Researcher: The target is a PRC-barrel domain-containing protein from Xanthomonadales, perhaps only one domain of it. The binder is a 94-residue minibinder. Here are the two chains.
Target sequence: MSLTEQLDLKDGETLRVDSSRQTGPLANIDITNYSVLDARGDVVGKVEYTEDMAIKGFKVTHKAVRTDLEGKTVLQKFW
Starting binder sequence: DKKKKVIKLYSFIIDELGGYGIIIVEDFNPRSKKGKKILRILRNIAKLHKRLHKKEKLEIIIFVKSEEIKEETLSLLSSYFPDKNLKLEVIVVN

Folding the sequences together gives this model.
């Protein structure tokens, strides 16, 4: 299941990668920060997307936190 | 300080594995997004093991679907696993 399927983006909204980093004791956690752009290309929100891979079985858990321009969480999903 | 951190990380890995130094990777594909992330983790495990200068064995067993994938996997990983106390096996299963 993809990040975009989880975010319920409106028609014309897209994601722009702002930054990414790897963290965790084995660089097993990927964190990507996005801007949500509307159809005009204006930023309307932010998304912090985390992929955490376990060592046993290598299962990936996902977390997405979308915030508005004032920094308020408007959506949080785990899968 | 640095050695203590490395020992703690190694203990974490062993605890996650259930107390046995065996890591099993099933249906590995080095070209997939998941496979590339696994490669990164395995390489970091190998680097951690080298820094420990440990006599304890750690074994990595990777199952792949073809000889082609096996050869690619070995080309990507073999230099990280000089195999004294860190053993790498790549096994073809269909």
């Amino acid at each position: 299941m993809s990040l975009t399927e989880q975010l319920d983006l409106k028609d014309g909204e897209t994601l722009r990668v702002d930054s990414s980093r790897q963290t965790g004791p084995l660089a097993n956690i990927d964190i990507t920060n996005y801007s949500v752009l509307d159809a005009r290309g204006d930023v309307v929100g932010k998304v912090e997307y985390t992929e955490d891979m376990a060592i046993k079985g290598f299962k990936v858990t996902h977390k997405a936190v979308r915030t508005d321009l004032e920094g308020k969480t408007v959506l949080q999903k785990f899968w | 300080d640095k050695k203590k951190k490395v020992i703690k990380l190694y203990s974490f890995i062993i605890d996650e594995l259930g107390g046995y130094g065996i890591i099993i990777v099933e249906d590995f594909n080095p070209r997939s997004k998941k496979g590339k992330k696994i490669l990164r983790i395995l390489r970091n495990i190998a680097k951690l093991h080298k820094r420990l200068h440990k006599k304890e064995k750690l074994e990595i067993i990777i199952f792949v679907k073809s000889e082609e994938i096996k050869e690619e996997t070995l080309s990507l990983l073999s230099s990280y696993f000089p195999d004294k106390n860190l053993k790498l096996e790549v096994i073809v299963v269909n």
How does this starting design sit on the target?

Modeller: It lays two helices and a strand against one face. On binder helix 1, L9 rests against target P25 and I13 against L26. On strand 1, I23 and V25 both touch F58. Helix 2 does most of the work. Its greasy side is I38 on M53 and F58, I41 on L26, N28 and M53, and I45 on L26. Its polar side chains reach charges and backbone: K33 forms a salt bridge with E51, K37 one with D30, and R40 another with D30. K37 and R40 also hydrogen-bond to the backbone of E51 and A27, and N44 to that of L26. So the target offers a hydrophobic patch with two acidic residues, D30 and E51, close by. Structures and effects alike are computed, not measured: each effect comes from comparing how a structure prediction model scores the interfaces.

Researcher: The starting design is the current lead, then. What does the triple variant F12→Y, R40→K, I41→L do, with the first mutation on helix 1 and the others on helix 2?

Modeller: It is predicted to strongly destabilize the complex, so the lead is unchanged. Y12 actually sits more firmly on P25 and I55 than F12 did. K40 keeps Q22, now with a hydrogen bond, but gives up the D30 salt bridge and the bond to the backbone of A27. L41 holds L26 and gains F58 while leaving N28 and M53. The lost polar contacts at 40 probably hurt, though the three mutations can't be separated.

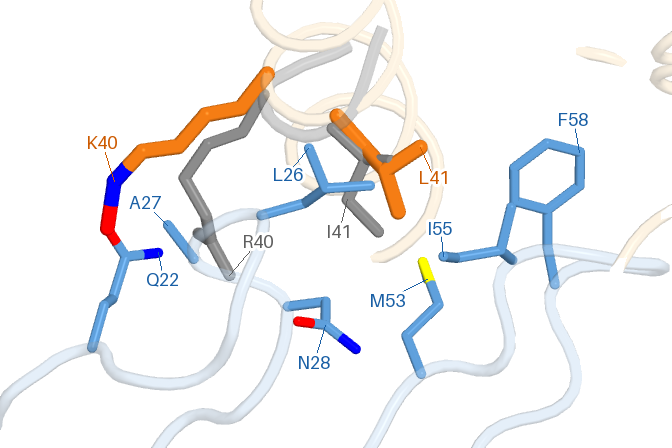
R40→K and I41→L on binder helix 2, with the old side chains in gray, the new ones in orange and target residues including Q22, D30, M53 and F58 in blue. In every panel, a dashed line is a polar contact in that particular model; the text goes by what most predictions agree on, which may be fewer bonds.

Researcher: Now a single mutation on helix 2, I38→L. I38 sits over M53 and F58, and leucine is just as greasy and the same size. Does the swap matter?

Modeller: Yes, it is computed to be unfavorable, and I38 stays. L38 still touches both M53 and F58, so the listed contacts don't explain the drop. The two side chains differ only in shape, which may be what this spot is sensitive to.

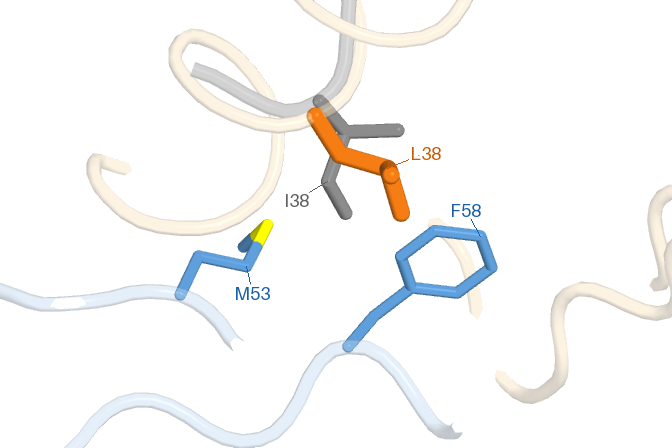
I38→L on binder helix 2, beside target residues M53 and F58.

Researcher: The same kind of exchange in the other direction, then: L9→I on helix 1, where L9 lies against P25.

Modeller: This one is predicted to be close to neutral, and the current lead is kept. I9 still rests on P25. Elsewhere, K37 picks up N28, including a hydrogen bond to its backbone, while N44 loses its packing against L26. Position 9 makes only one contact, which may be why it tolerates a change of shape.

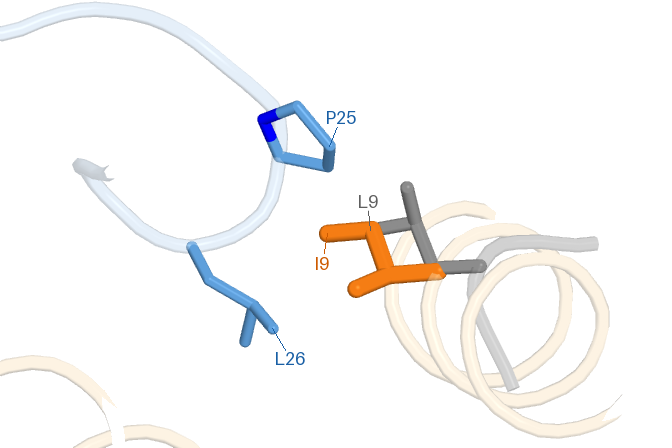
L9→I on binder helix 1, near target residues P25 and L26.

Researcher: What about K37→I on helix 2? K37 has the salt bridge to D30, the bond to the backbone of E51, and some packing on M53.

Modeller: The mutation is predicted to destabilize the complex, and K37 remains in the lead. I37 keeps M53, and neighboring I41 gains F58, but both polar links vanish. Isoleucine has no charge to offer D30, and the extra greasy contact apparently doesn't make up for that.

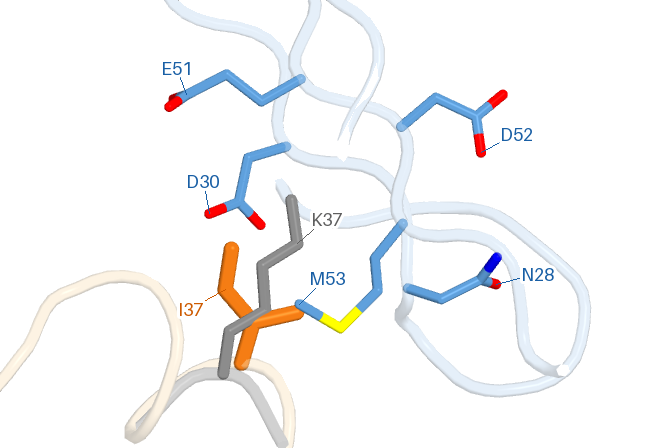
K37→I on binder helix 2, facing target residues D30, E51 and M53.

Researcher: Next, a variant spread across the binder: L17→D near the end of helix 1, N44→R on helix 2, and E89→K on strand 3.

Modeller: Together they are computed to be unfavorable, so none is carried forward. L17 had only a faint contact with K56, and D17 has none that lasts. R44 still lies on L26 but no longer bonds to its backbone. Residue 89 is away from the target before and after. V6 now reaches P25, L9 reaches L26 and E16 pairs with K56, while I13 lets go of L26. The lost bond at 44 is a plausible cost, but the mutations aren't isolated.

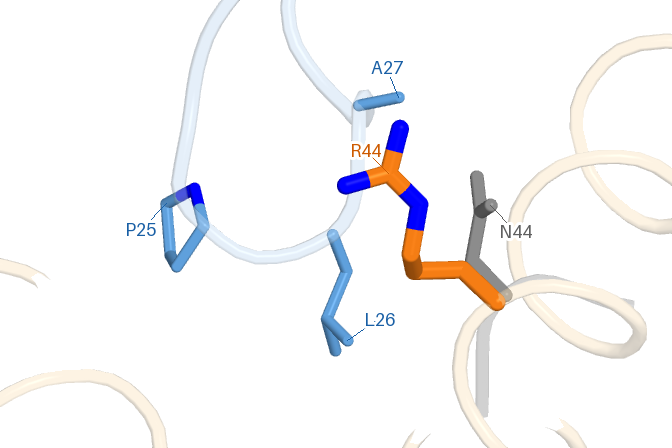
N44→R on binder helix 2, near target residues P25, L26 and A27.

Researcher: And E16→D with L17→F on helix 1, plus R40→K on helix 2? E16 and L17 sit at the edge, by I55 and K56.

Modeller: That variant is predicted to strongly destabilize the complex, and the lead stands. The model can't settle on a reliable placement for it, so there are no new contacts to read. What is at stake is clearest at R40, with its D30 salt bridge and its bond to the backbone of A27. Lysine keeps the charge but is a smaller polar group, which may not serve both. The share of each mutation is unknown.

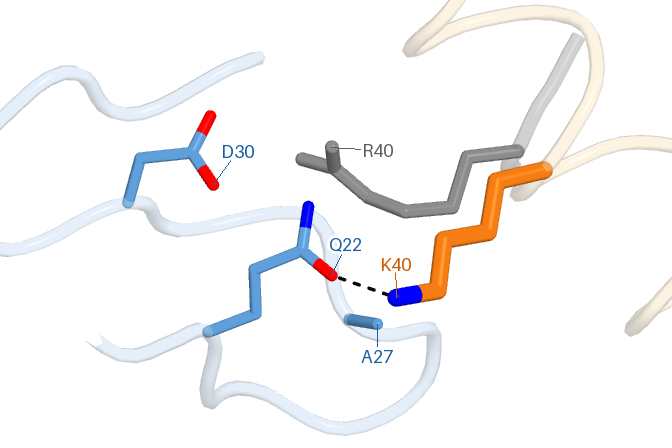
R40→K on binder helix 2, with target residues Q22, A27 and D30.

Researcher: Consider L9→M on helix 1 with I38→E and N44→W on helix 2.

Modeller: The combination is computed to be strongly unfavorable; the current lead doesn't change. Again the predicted docking is too uncertain to interpret. One likely problem is E38, which would put a negative charge where I38 met the greasy M53 and F58. N44's bond to the backbone of L26 is also at risk, since tryptophan is a very different, bulky group.

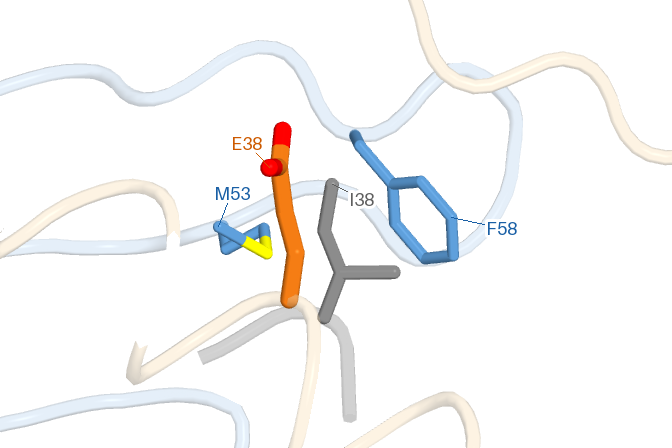
I38→E on binder helix 2, against target residues M53 and F58.

Researcher: Three helix 2 positions at once: K37→Q, I38→F and I41→T.

Modeller: The variant is predicted to destabilize the complex strongly, and it is set aside. No dependable pose emerges. Glutamine is uncharged and can't form K37's salt bridge with D30, and threonine is smaller and more polar than the isoleucine that covered L26, N28 and M53. Either could contribute, as could the larger F38.

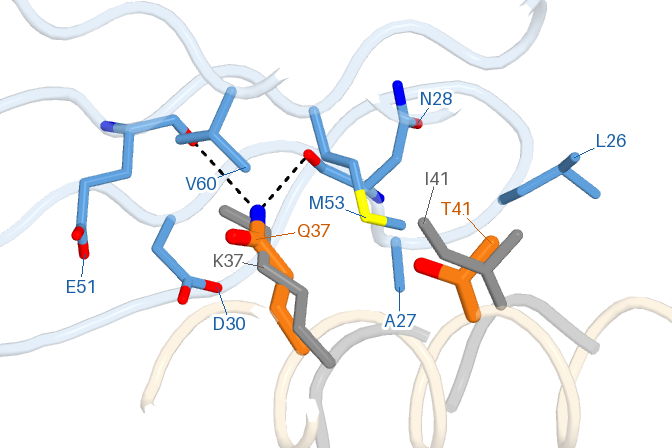
K37→Q and I41→T on binder helix 2, with target residues including L26, D30, E51 and M53.

Researcher: What of L9→R on helix 1 together with R40→Q and I41→Y on helix 2?

Modeller: This variant is predicted to stabilize the complex, and it becomes the current lead. R9 stays on P25 and adds a hydrogen bond to its backbone. Q40 bonds to Q22 and touches A27, but gives up the D30 salt bridge. Y41 keeps L26 and M53, swaps N28 for I55 and F58, and bonds to the backbone of I55. On helix 1, I13 now also meets P25, and L17 meets I55 and K56; K34 loses M53. The large aromatic ring at 41, which also carries a polar group, is a reasonable source of the gain, but the trio is unresolved.

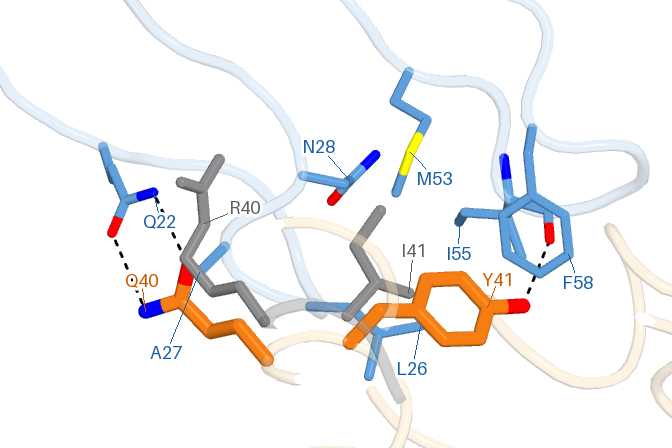
I41→Y and R40→Q on binder helix 2, among target residues including Q22, L26, I55 and F58.

Researcher: With R9, Q40 and Y41 in place, does I38→L behave as it did before?

Modeller: It is computed to be strongly unfavorable here, a larger penalty than on the starting design. I38 stays in the lead. This time the model loses confidence in the docking altogether, so the contacts can't say why. Leucine matches isoleucine in size and greasiness, which again leaves shape as the suspect.

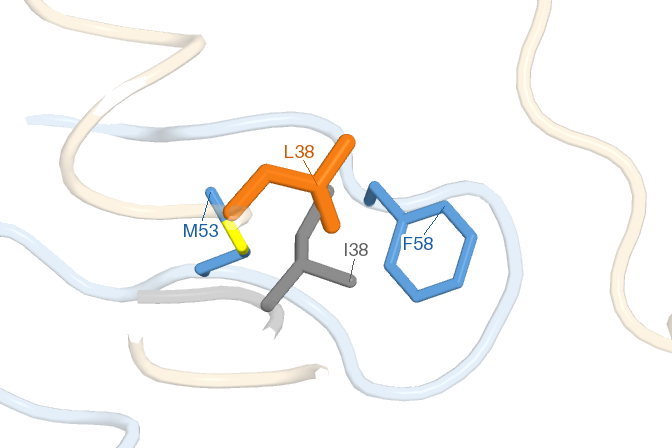
I38→L on binder helix 2 of the newer lead, with target residues M53 and F58.

Researcher: How about L17→H on helix 1, with I38→F and I45→V on helix 2? L17 now lies on I55 and K56, and I45 on L26.

Modeller: The three are predicted to destabilize the complex strongly, and the lead holds. There is no trustworthy placement. H17 would bring a polar ring to a spot where a greasy side chain meets I55, F38 is bulkier than I38, and V45 is slightly smaller than I45. Which of them matters most can't be told.

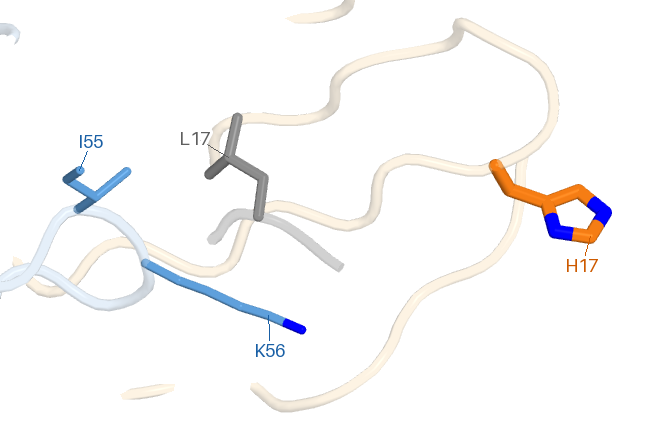
L17→H on binder helix 1, laid onto the earlier design's pose beside target residues I55 and K56.

Researcher: Then L17→D on helix 1, F28→Y in a loop away from the target, and Y41→N on helix 2.

Modeller: That is computed to be strongly unfavorable, so Y41 and the rest of the lead remain. The interface is no longer predicted with any certainty. Y41 had covered L26, M53, I55 and F58 and bonded to the backbone of I55; asparagine is small and polar and can't cover that much surface. D17 also swaps a greasy contact for a charge, so the blame may be shared.

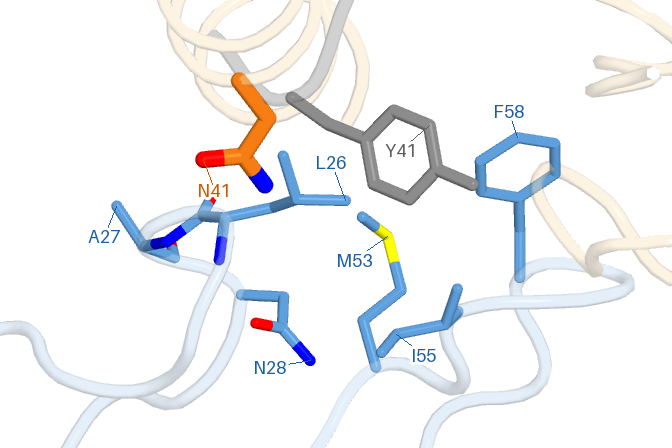
Y41→N on binder helix 2, laid onto the earlier design's pose near target residues L26, M53, I55 and F58.

Researcher: Now the polar side of helix 2: K33→Y, K34→R and Q40→K. In the lead, K33 pairs with E51 and K34 bonds to the backbone of F58.

Modeller: The variant is predicted to strongly destabilize the complex and isn't kept. Y33 still touches E51 through a hydrogen bond, but the salt bridge is gone. R34 hardly meets G57 and F58 and loses its backbone bond. K40 does gain a salt bridge with D30, at the price of Q22 and A27, and K37 picks up V60. So one new salt bridge doesn't offset the other changes.

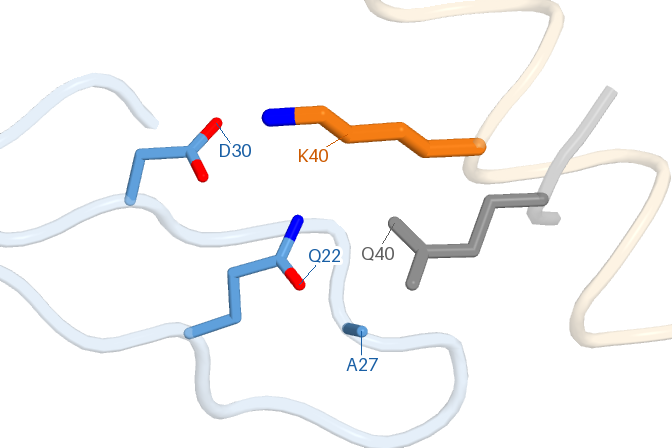
Q40→K on binder helix 2, with target residues Q22, A27 and D30.

Researcher: And K34→L, I38→V and L48→I, all on helix 2? L48 only grazes P25 and L26.

Modeller: Together they are computed to be strongly unfavorable, and the lead is untouched. No firm pose results. L34 can't make K34's hydrogen bond to the backbone of F58, and V38 is smaller than the isoleucine on M53 and F58. Both are plausible costs, not proven ones.

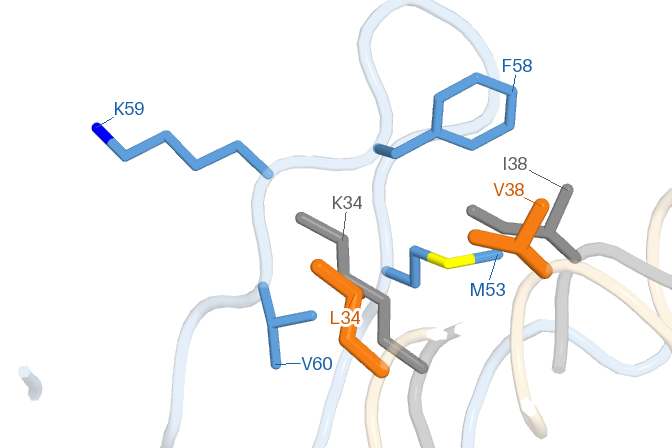
K34→L and I38→V on binder helix 2, near target residues M53, F58, K59 and V60.

Researcher: Take Q40→R alone, which returns arginine to position 40 while R9 and Y41 stay.

Modeller: The mutation is computed to be favorable, and this variant is the new current lead. R40 touches Q22 and A27, bonds to the backbone of A27, and forms the D30 salt bridge that neutral Q40 couldn't. K37 now also pairs with E51, while N44 loses its bond to the backbone of L26 yet stays close to it. Since only residue 40 changes, the gain belongs to arginine, most likely through its charge.

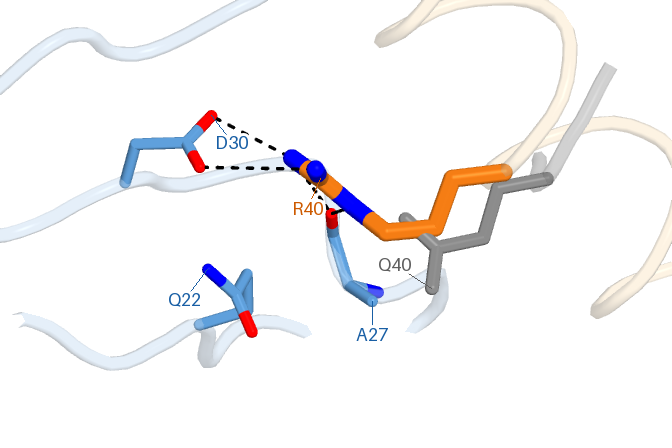
Q40→R on binder helix 2, facing target residues Q22, A27 and D30.

Researcher: On that lead, what does I38→M do over M53 and F58?

Modeller: It is predicted to destabilize the complex strongly, so I38 stays. M38 still touches both residues. The losses appear elsewhere: L17 leaves K56, I23 leaves F58, and K37 drops its salt bridge with E51. Methionine is greasy but longer and more flexible, which may disturb the fit around it.

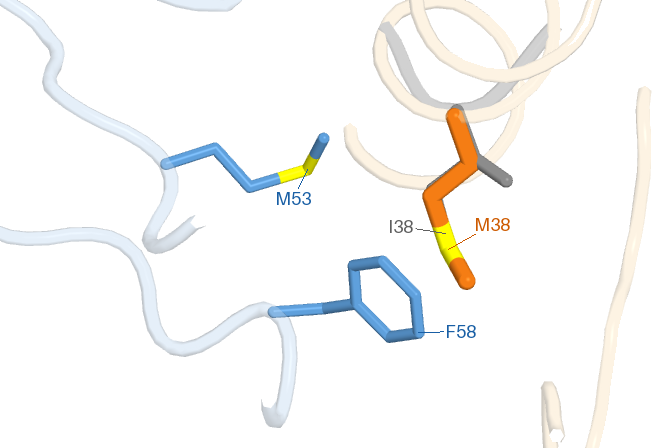
I38→M on binder helix 2, beside target residues M53 and F58.

Researcher: What about I13→E on helix 1, where I13 lies among P25, L26 and I55?

Modeller: This single mutation is computed to be strongly unfavorable, and I13 is retained. The docking becomes unreliable. A negative charge among three greasy neighbors is a poor match, and that is the likely reason.

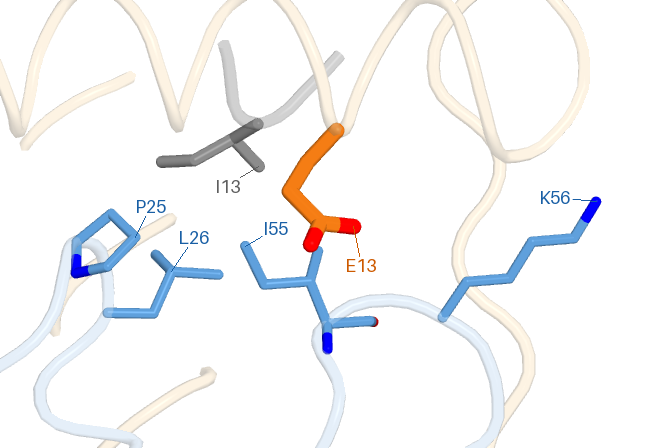
I13→E on binder helix 1, laid onto the earlier design's pose among target residues P25, L26 and I55.

Researcher: L17→D on helix 1, V25→F on strand 1 and R40→N on helix 2?

Modeller: They are predicted to destabilize the complex strongly, leaving the lead as it is. No confident arrangement survives. N40 is short and uncharged, so it can't replace the salt bridge to D30; D17 loses greasiness by I55, and F25 is much larger than the valine on F58. The effects can't be divided.

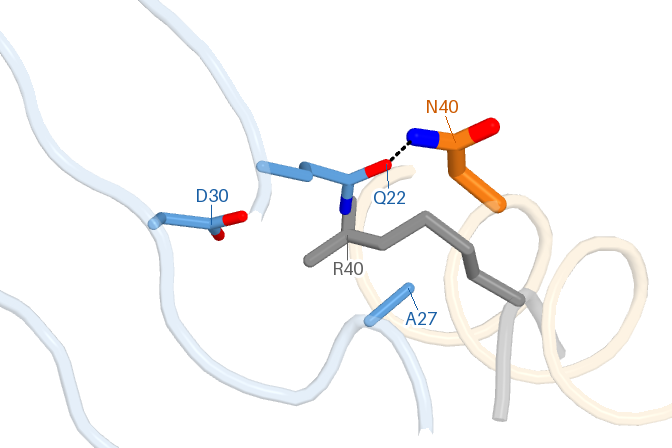
R40→N on binder helix 2, with target residues Q22, A27 and D30.

Researcher: And I23→V on strand 1, with I38→L and R40→K on helix 2?

Modeller: That variant is computed to be strongly unfavorable, and the lead stays put. The pose is again unclear. I38→L is already predicted to be harmful by itself, so it probably contributes here; K40 and the slightly smaller V23 may add to it.

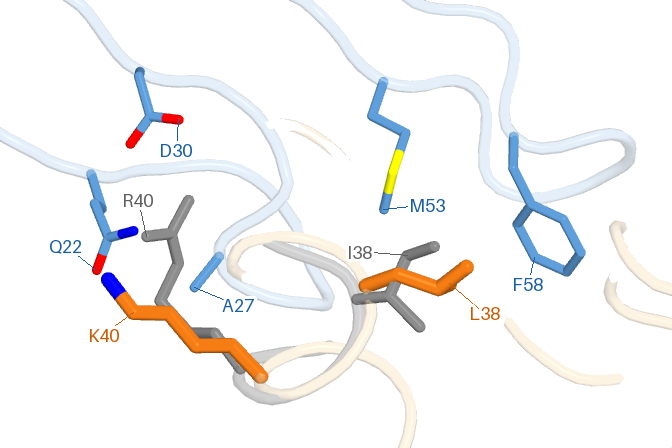
R40→K and I38→L on binder helix 2, near target residues Q22, D30, M53 and F58.

Researcher: Which design comes out best overall?

Modeller: The lead from Q40→R does. It differs from the start only by L9→R and I41→Y, and that pair is predicted to stabilize the complex strongly, though the two are never tested apart.
Best binder sequence: DKKKKVIKRYSFIIDELGGYGIIIVEDFNPRSKKGKKILRYLRNIAKLHKRLHKKEKLEIIIFVKSEEIKEETLSLLSSYFPDKNLKLEVIVVN

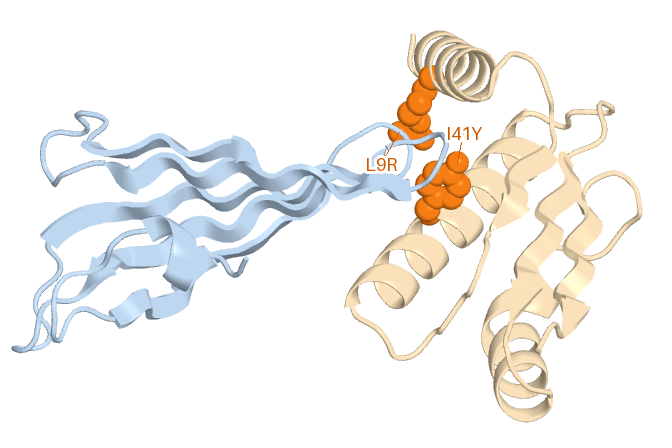
The whole final complex, with the target in pale blue, the binder in pale orange, and the side chains that differ from the start, R9 and Y41, as orange spheres.

Researcher: So what does this target want from a binder?

Modeller: The predictions favor a greasy core ringed by positive charge. At 38, over M53 and F58, they favor isoleucine specifically: leucine and methionine are each unfavorable alone, and every variant with phenylalanine, valine or glutamate there also fails. At 13, among P25, L26 and I55, keep a greasy side chain and avoid negative charge.

At 41, a large aromatic residue with a polar group looks best, since tyrosine spans L26, M53, I55 and F58; its benefit is seen only alongside other mutations. At 40, arginine is the clearest choice, for D30 and the backbone of A27. It beats glutamine directly, while lysine and asparagine appear only in failing combinations. At 37, keep lysine for D30 and E51, as isoleucine alone is unfavorable.

More tentatively, keep K33 for E51, K34 for the backbone of F58, and leucine at 17 by I55 and K56, because their replacements fail only in company. Position 9 is more forgiving: isoleucine is neutral, and arginine is part of the best design. Above all, a mutation that keeps its own contacts can still be predicted to weaken the complex, as I38 shows.